# Designing a nanobody against a Sphingomonas peptidase inhibitor

The target is an I78 family peptidase inhibitor from Sphingomonas, possibly just one domain of the protein.

Target sequence: MMKAFPLVALTLLACAPQPPLPGPAGKACSTARLGKLTGKVATVGLANEALKRSGATTSRAIGPGDAVTMDYRADRLNIHLDAKGNVDHFTCG

The binder is a nanobody of 115 residues, numbered sequentially along its chain rather than by an antibody scheme.

Starting sequence: QVQLQESGGGLVQPGGSLRLSCAASGSDFKNMRMGWYRQPPGKQREWVATIKSVTKLNYADSVKGRFAISRDNAKNTVYLQMNDLKPEDTAVYYCNAIGDGLLSWGQGTQVTVSS

In silico complex, binder last:
């Protein structure tokens, strides 16, 4: 006798916000495919590849000694540099 | 895309001074963060200084008090004044520019501090 699938998961998904229909902008930014780019020299070529892999529409680099801006942009890739000018890590925002 | 050209490197004795220049072309210079890195012989490149404005600048501890970064937005140029030079300051110095969607490196200029 099987009542172990109460369909509660579907009930929880009904509360999840639905993504809007595909629009011309507002693409998600993801760092999931960027791990192999860490540790490399930060060049324009690397930034373009990271942008493509992330799905972001813009990117910026954040180097040593830079002030962090308070603004948030959901479609922007941040490329954080270490003291050698290599990629340390990525964030979206 | 911005193009960067360093100049002003050379041979100097310990205790001496040099001024490096980095001319930028092709972009909105006044909104870019400009910086200097250096690569000593046989070592990895290391950050030296960054400037956004006269009040938003910073230095690596190893050069603080001896080096001064500045910019002239009318000439699209960033400078690195290096005073009290030491043999450990010997390196190729690279200019770097960071803007919205921009990240560029110059070709480098050699600084040699030797007696």
């Amino acid at each position: 006798m099987m009542k172990a699938f109460p369909l509660v998961a579907l009930t929880l998904l009904a509360c999840a916000p639905q993504p809007p229909l595909p629009g011309p902008a507002g693409k998600a930014c993801s760092t999931a495919r960027l791990g192999k780019l860490t540790g490399k020299v930060a060049t324009v070529g690397l930034a373009n590849e990271a942008l493509k892999r992330s799905g972001a529409t813009t990117s910026r680099a954040i180097g040593p000694g830079d002030a962090v801006t308070m603004d948030y942009r959901a479609d922007r890739l941040n490329i954080h540099l270490d003291a050698k000018g290599n990629v340390d890590h990525f964030t979206c925002g | 895309q911005v193009q960067l050209q360093e100049s002003g490197g050379g041979l100097v004795q310990p205790g001496g001074s040099l001024r490096l220049s980095c001319a930028a072309s092709g972009s909105d210079f006044k909104n870019m963060r400009m910086g200097w890195y250096r690569q000593p012989p046989g070592k990895q490149r290391e950050w030296v200084a960054t400037i956004k404005s006269v009040t938003k600048l910073n230095y690596a501890d190893s050069v603080k008090g001896r080096f001064a970064i500045s910019r002239d937005n009318a000439k699209n140029t960033v400078y690195l004044q290096m005073n009290d030079l030491k043999p450990e300051d010997t390196a190729v110095y690279y200019c770097n520019a960071i803007g919205d969607g921009l990240l560029s490196w110059g070709q480098g200029t050699q600084v040699t501090v030797s007696s």

The site on the target includes a strand carrying Thr58 to Ala61, the loop from Gly63 to Ala67, a turn around Lys84, and Ala42 and Thr43 at the approach to a helix. Every structure and binding change described here is a computational prediction, not an observation.

At the start, the binder's CDR3 lies against the strand, while its Arg33 in CDR1 forms a salt bridge with target Asp66. Framework residues Tyr37, Gln44, Arg45, Trp47 and Trp105 gather around target Ala83 to Gly85. Substitutions always refer to the binder, and each candidate is made from, and compared with, the best design so far.

## Position 102 and the CDR2 loop

Does Leu102Ser help or harm predicted binding?

Prediction: Neither, really. Leu102 in CDR3 has no steady contact with the target, so a small polar serine removes no obvious packing. The candidate's placement is uncertain, however, and the starting design stays.

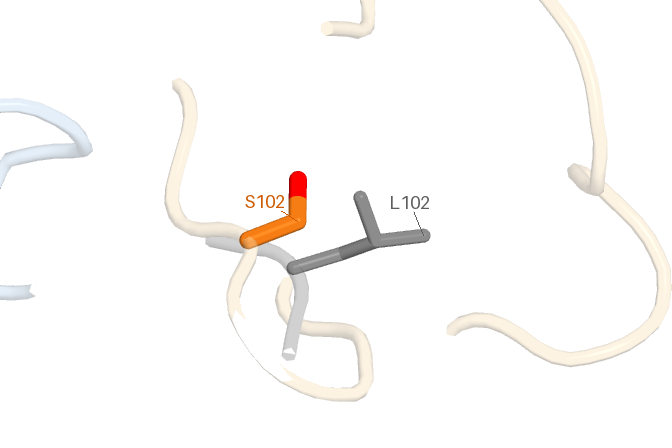
Leu102Ser, with no target residue near enough to draw; close-ups show old side chains in gray, new ones in orange and target residues in blue. Only one of the repeated predictions is pictured each time, with dashes for its possible hydrogen bonds; only those that persist from model to model count as bonds in the text.

Can you tell whether Val54Asp + Leu102Phe improves or worsens modelled binding?

Prediction: Neither; it looks neutral. Val54 in CDR2, like Leu102, makes no lasting target contact, which may be why an added charge and an aromatic ring matter so little. With no reliable pose, their contacts are unknown, and the pair is not kept.

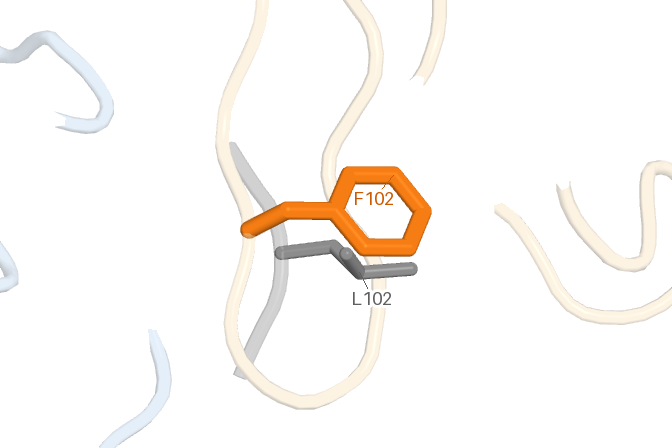
Leu102Phe, with no target residue close enough to appear.

Is Ser53Gly + Leu102Phe tolerated without loss of predicted affinity?

Prediction: Yes, with affinity about unchanged. CDR2 position 53 stays clear of the target, and Phe102 only grazes target Val44. Binder Asn58 gains packing and a hydrogen bond at target Gly65, while binder Arg33, Thr50 and Gly101 lose hydrogen bonds to the target's backbone. These shifts may offset one another, and the starting design remains.

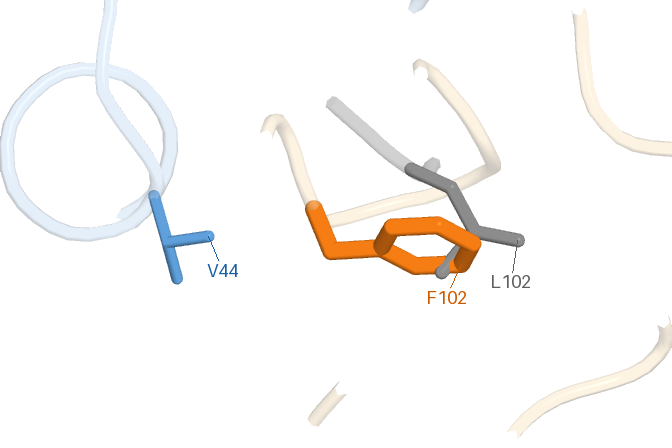
Leu102Phe beside target Val44.

## The Asp66 loop and the Ala42 patch

Does Arg33Trp + Lys52Thr improve predicted binding?

Prediction: No, it makes binding worse. Arg33 packs against target Asp66, pairs with its charge and donates a hydrogen bond to the backbone of target Ala61. Tryptophan cannot form that salt bridge, and the second substitution removes another positive charge, although Lys52 in CDR2 has no steady contact. The candidate has no dependable pose, and neither substitution can be blamed alone.

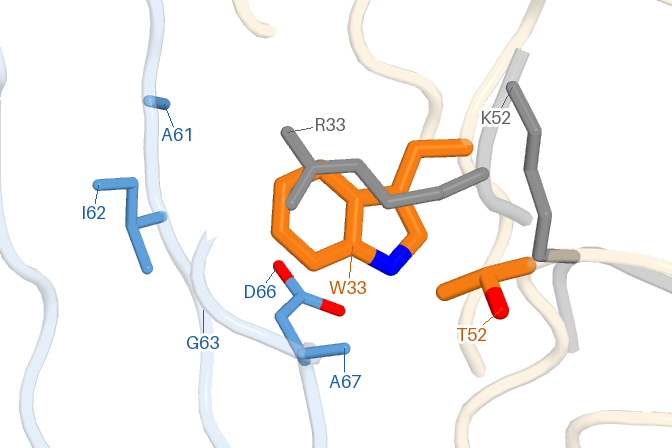
Arg33Trp + Lys52Thr laid onto the earlier design's pose, near target Ala61, Asp66 and Ala67.

Is Leu103Asn expected to be neutral for binding?

Prediction: No, it is detrimental. Leu103 in CDR3 rests on target Ala42, Thr43 and Ala61, a largely nonpolar patch. Asparagine is similar in size, but its amide needs hydrogen-bond partners that such a surface probably cannot supply. The new pose is unresolved, so this remains an inference, and leucine stays.

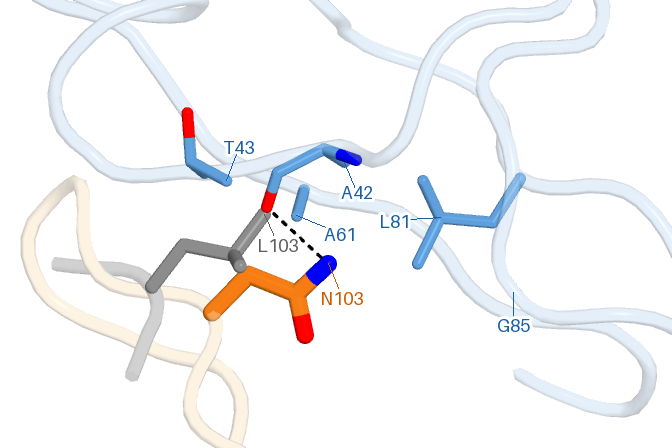
Leu103Asn among target Ala42, Thr43, Ala61, Leu81 and Gly85.

Does Leu57Thr help or harm modelled binding?

Prediction: It harms. Leu57 in CDR2 does not steadily touch the target, and the threonine candidate cannot be placed with confidence. The contacts offer no explanation, and the substitution is dropped.

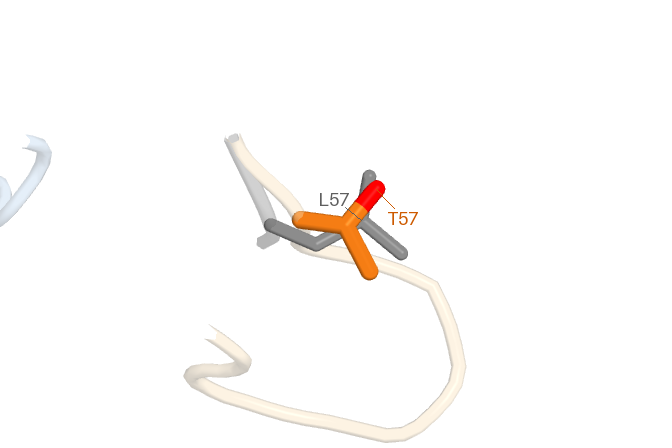
Leu57Thr laid onto the earlier design's pose, with no target residue in drawing range.

Does Asp100Asn + Leu103Phe improve or worsen predicted binding?

Prediction: It worsens it. Asp100 in CDR3 only brushes target Ser59, whereas Leu103 sits on the nonpolar patch. Removing the charge or introducing a larger, rigid ring could each be responsible. No trustworthy pose emerges, and the starting design still leads.

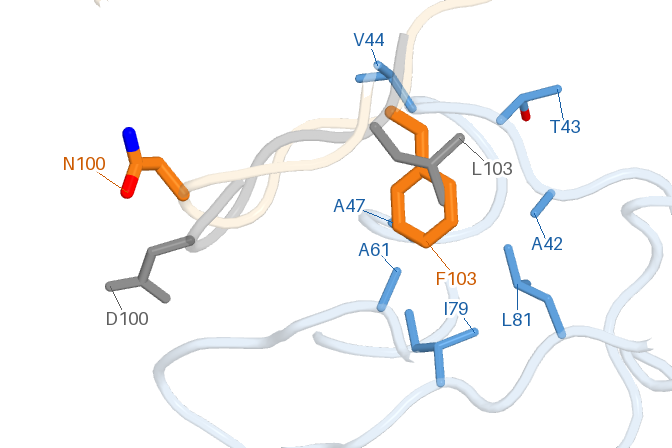
Asp100Asn + Leu103Phe, with target Ala42, Thr43, Val44, Ala47, Ala61, Ile79 and Leu81.

## The Ser59 strand and the neighbouring loops

Is Ile98Thr + Gly101Asp tolerated without loss of computed affinity?

Prediction: Yes, and affinity even improves. Both positions lie in CDR3. Thr98 packs against target Ala61 as isoleucine does. Asp101 keeps glycine's backbone hydrogen bond with target Ser59, adds one from its side chain to the Ser59 backbone, and packs against target Thr58.

A short carboxylate suits an exposed strand edge, where backbone NH groups need acceptors. That may outweigh the loss of the hydrogen bond from binder Arg33 to target Ala61, though the two substitutions share the credit. Both are carried forward in the new best design so far.

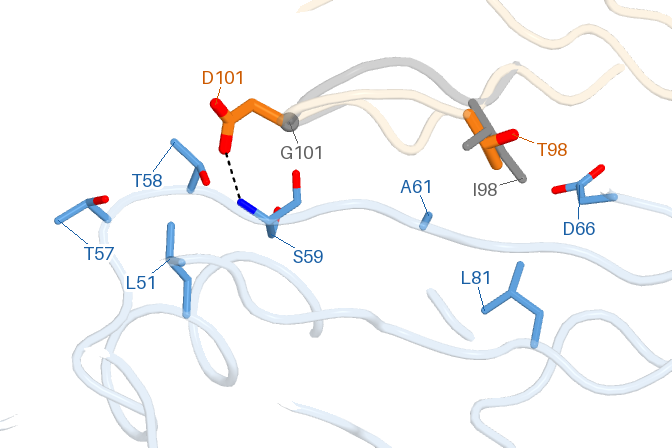
Ile98Thr + Gly101Asp near target Thr58, Ser59, Ala61 and Asp66.

Does Lys52Thr on its own improve predicted binding?

Prediction: No, binding gets worse. Neither lysine nor threonine makes steady target contact here, yet the salt bridge between binder Arg33 and target Asp66 disappears. Lys52 may help position its neighbours or add positive charge near the acidic loop. It is retained.

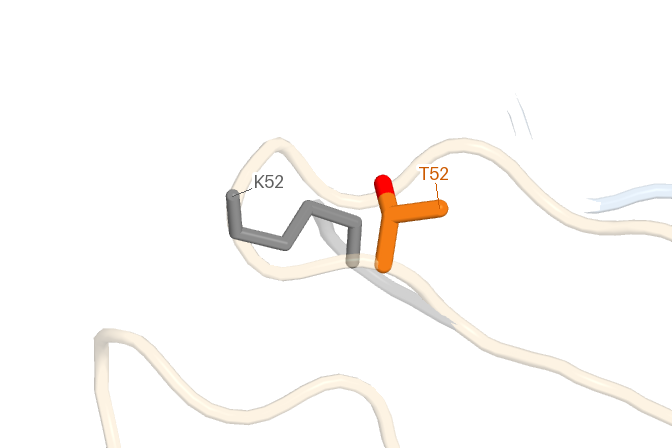
Lys52Thr, with no target residue near enough to show.

Is Met32Gly a neutral change for modelled binding?

Prediction: No, it is strongly beneficial. This CDR1 position has no steady target contact before or after, and the only contact change is that binder Gln1 leaves target Val44. That does not explain so large a gain. Glycine might let the loop settle more comfortably, but this is conjecture. Gly32 joins the best design so far.

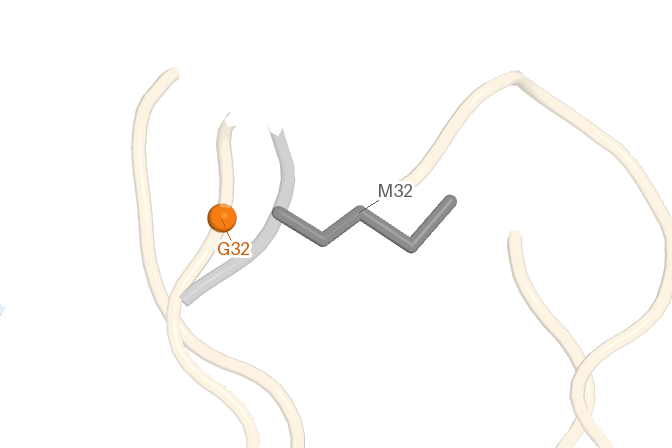
Met32Gly, with no target residue close enough to draw.

## CDR3 side chains along the strand and patch

Does Asp101Met help or harm predicted binding?

Prediction: It harms, badly. Methionine keeps the backbone pairing with target Ser59 and packs more widely, against target Leu51, Thr58 and Ser59. It loses aspartate's side-chain hydrogen bond to the Ser59 backbone, however. This spot apparently values a polar acceptor above extra nonpolar surface, and Asp101 stays.

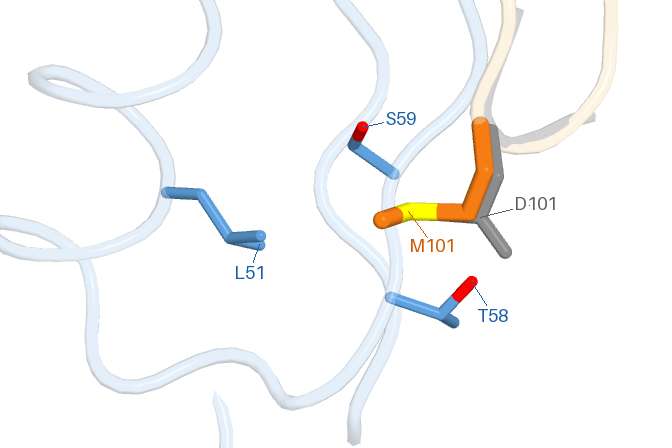
Asp101Met against target Leu51, Thr58 and Ser59.

Can you tell whether Thr55Gly + Leu103Phe improves or worsens computed binding?

Prediction: It worsens it greatly. CDR2 position 55 remains away from the target. Phe103 reaches beyond target Ala42 and Ala61 to Thr43, Val44, Ala47 and Ile79, and binder Asn58 gains contact with target Gly65. Meanwhile, binder Gly99 loses its backbone hydrogen bond with target Ala61, and Asp101 comes away from target Thr58.

The ring may be prying CDR3 off the strand, although Thr55Gly could also contribute. More contact does not guarantee a better fit, and the pair is rejected.

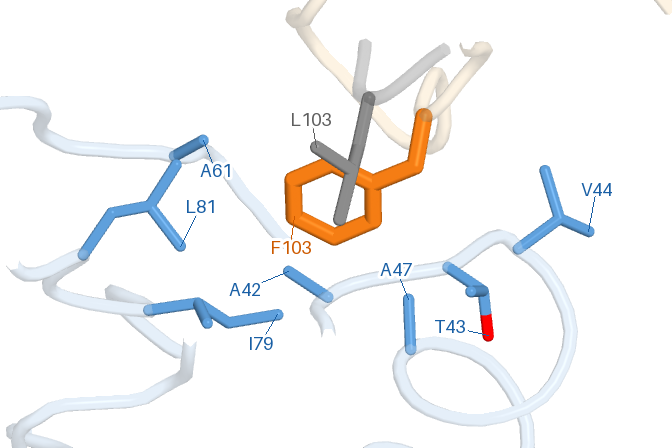
Leu103Phe among target Ala42, Thr43, Val44, Ala47, Ala61, Ile79 and Leu81.

Is Asp101Ile tolerated without loss of predicted affinity?

Prediction: No, much affinity is lost. Isoleucine branches close to the backbone and has no side-chain acceptor for target Ser59. The pose is too uncertain to inspect, but the result agrees with methionine in suggesting that a hydrophobic group cannot replace this aspartate. Asp101 is kept.

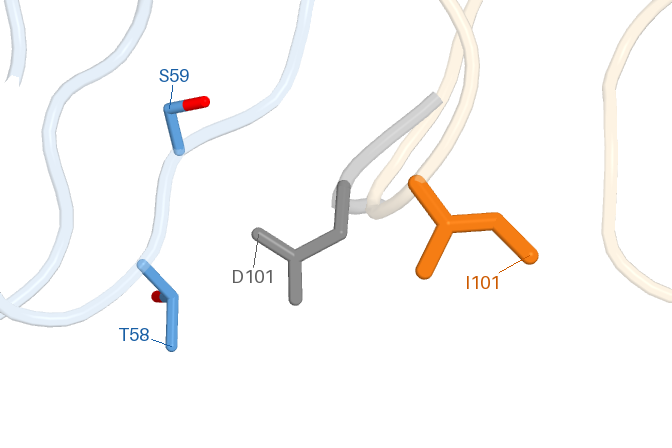
Asp101Ile beside target Thr58 and Ser59.

## Where CDR1 and CDR3 meet the target

Does Arg33Trp alone improve modelled binding?

Prediction: Yes. Tryptophan gives up the salt bridge but packs against target Asp66 and Ala67 and hydrogen-bonds to the Ala67 backbone. Nearby, binder Thr50 and Asn58 come to rest on target Gly65, and Thr50 forms a hydrogen bond with Asp66. The flat indole, with its single NH donor, seems to suit this exposed loop while CDR2 closes in beside it.

The earlier setback with Trp33 may therefore reflect its partner Lys52Thr, though the background has also changed. Trp33 enters the best design so far.

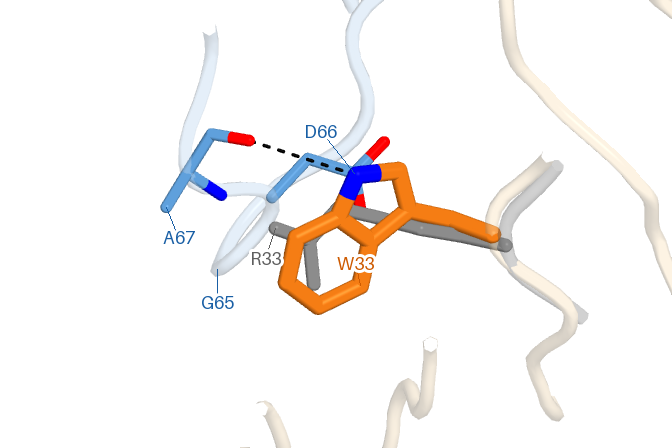
Arg33Trp against target Gly65, Asp66 and Ala67.

Is Leu103Gly expected to be neutral for binding?

Prediction: No, it is highly detrimental. Glycine removes the side chain that covers target Ala42, Thr43 and Ala61, probably leaving a gap and a looser CDR3. No convincing pose is found, and Leu103 stays.

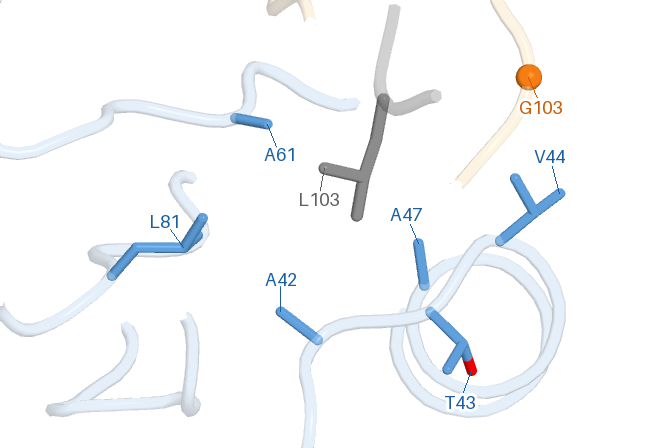
Leu103Gly laid onto the earlier design's pose, near target Ala42, Thr43, Val44, Ala47, Ala61 and Leu81.

Does Gly99Ala + Ser104Ala help or harm predicted binding?

Prediction: It harms severely. In CDR3, Gly99 pairs backbone to backbone with target Ala61, while Ser104 has no steady contact. Even a methyl group at position 99 might crowd that pairing or restrict the loop's shape. With an uncertain pose and two substitutions, the cause is unsettled, and neither is adopted.

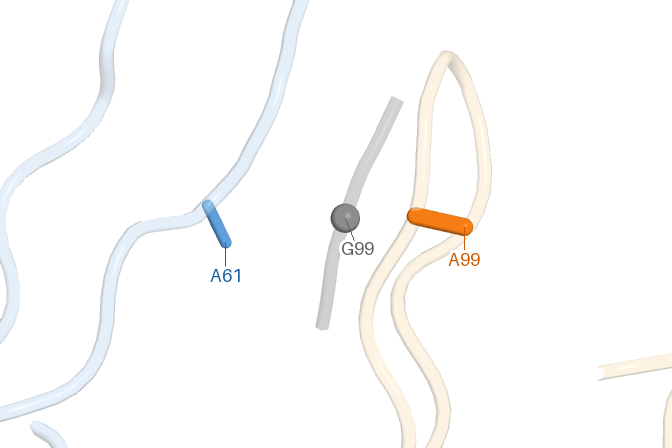
Gly99Ala beside target Ala61.

Does Trp33Arg + Asp100Gln improve or worsen computed binding?

Prediction: It worsens it by a wide margin. Arg33 restores the salt bridge with target Asp66, and Gln100 forms hydrogen bonds with target Thr58 and Arg76, where aspartate makes only glancing contacts. However, the contacts from position 33 to target Ala67 vanish, as do the packing of binder Thr50 and Asn58 on target Gly65 and the Thr50 bond to Asp66.

Undoing Arg33Trp probably explains part of the loss. Removing a negative charge near target Arg60 and Arg76 may add to it. The pair is discarded.

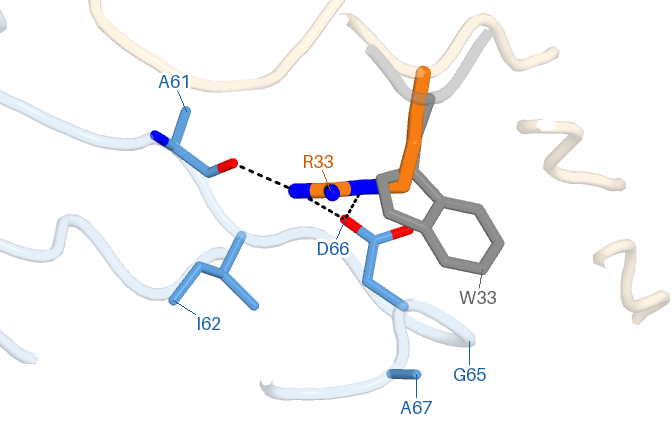
Trp33Arg near target Ala61, Gly65, Asp66 and Ala67.

## The whole interface

The best design overall carries Met32Gly + Arg33Trp + Ile98Thr + Gly101Asp. It is predicted to bind far better than the starting design, and its modelled interface is a confident one.

Final sequence: QVQLQESGGGLVQPGGSLRLSCAASGSDFKNGWMGWYRQPPGKQREWVATIKSVTKLNYADSVKGRFAISRDNAKNTVYLQMNDLKPEDTAVYYCNATGDDLLSWGQGTQVTVSS

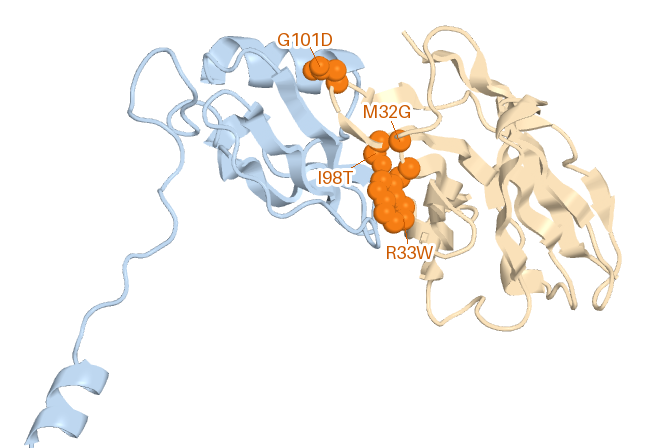
The final complex, with the target in pale blue, the binder in pale orange and the side chains that differ from the start as orange spheres.

Along the target's Thr58 to Ala61 strand, the predictions favor a CDR3 that satisfies backbone groups. Binder Gly99 pairs with Ala61, and Asp101 engages Ser59 through both backbone and side chain. Thr98 packs on Ala61 and, in the final model, hydrogen-bonds to target Asp66. The patch formed by target Ala42, Thr43 and Ala61 is best served by a medium-sized aliphatic side chain, Leu103.

At the target's Gly65 to Ala67 loop, the predictions prefer Trp33 to arginine, with binder Thr50 and Asn58 supplying polar groups and close packing. The binder's framework residues Tyr37, Gln44, Arg45, Trp47 and Trp105 hold the turn around target Lys84 with aromatic packing and hydrogen bonds, though alternatives there are untested. Away from direct contact, the binder fares best with Gly32, Lys52 and Leu57, while position 102 appears permissive.

The predictions argue against hydrophobic replacements for Asp101 and against asparagine or glycine at 103. They also caution against Phe103, Ala99 and loss of the charge at 100, each seen only alongside another substitution.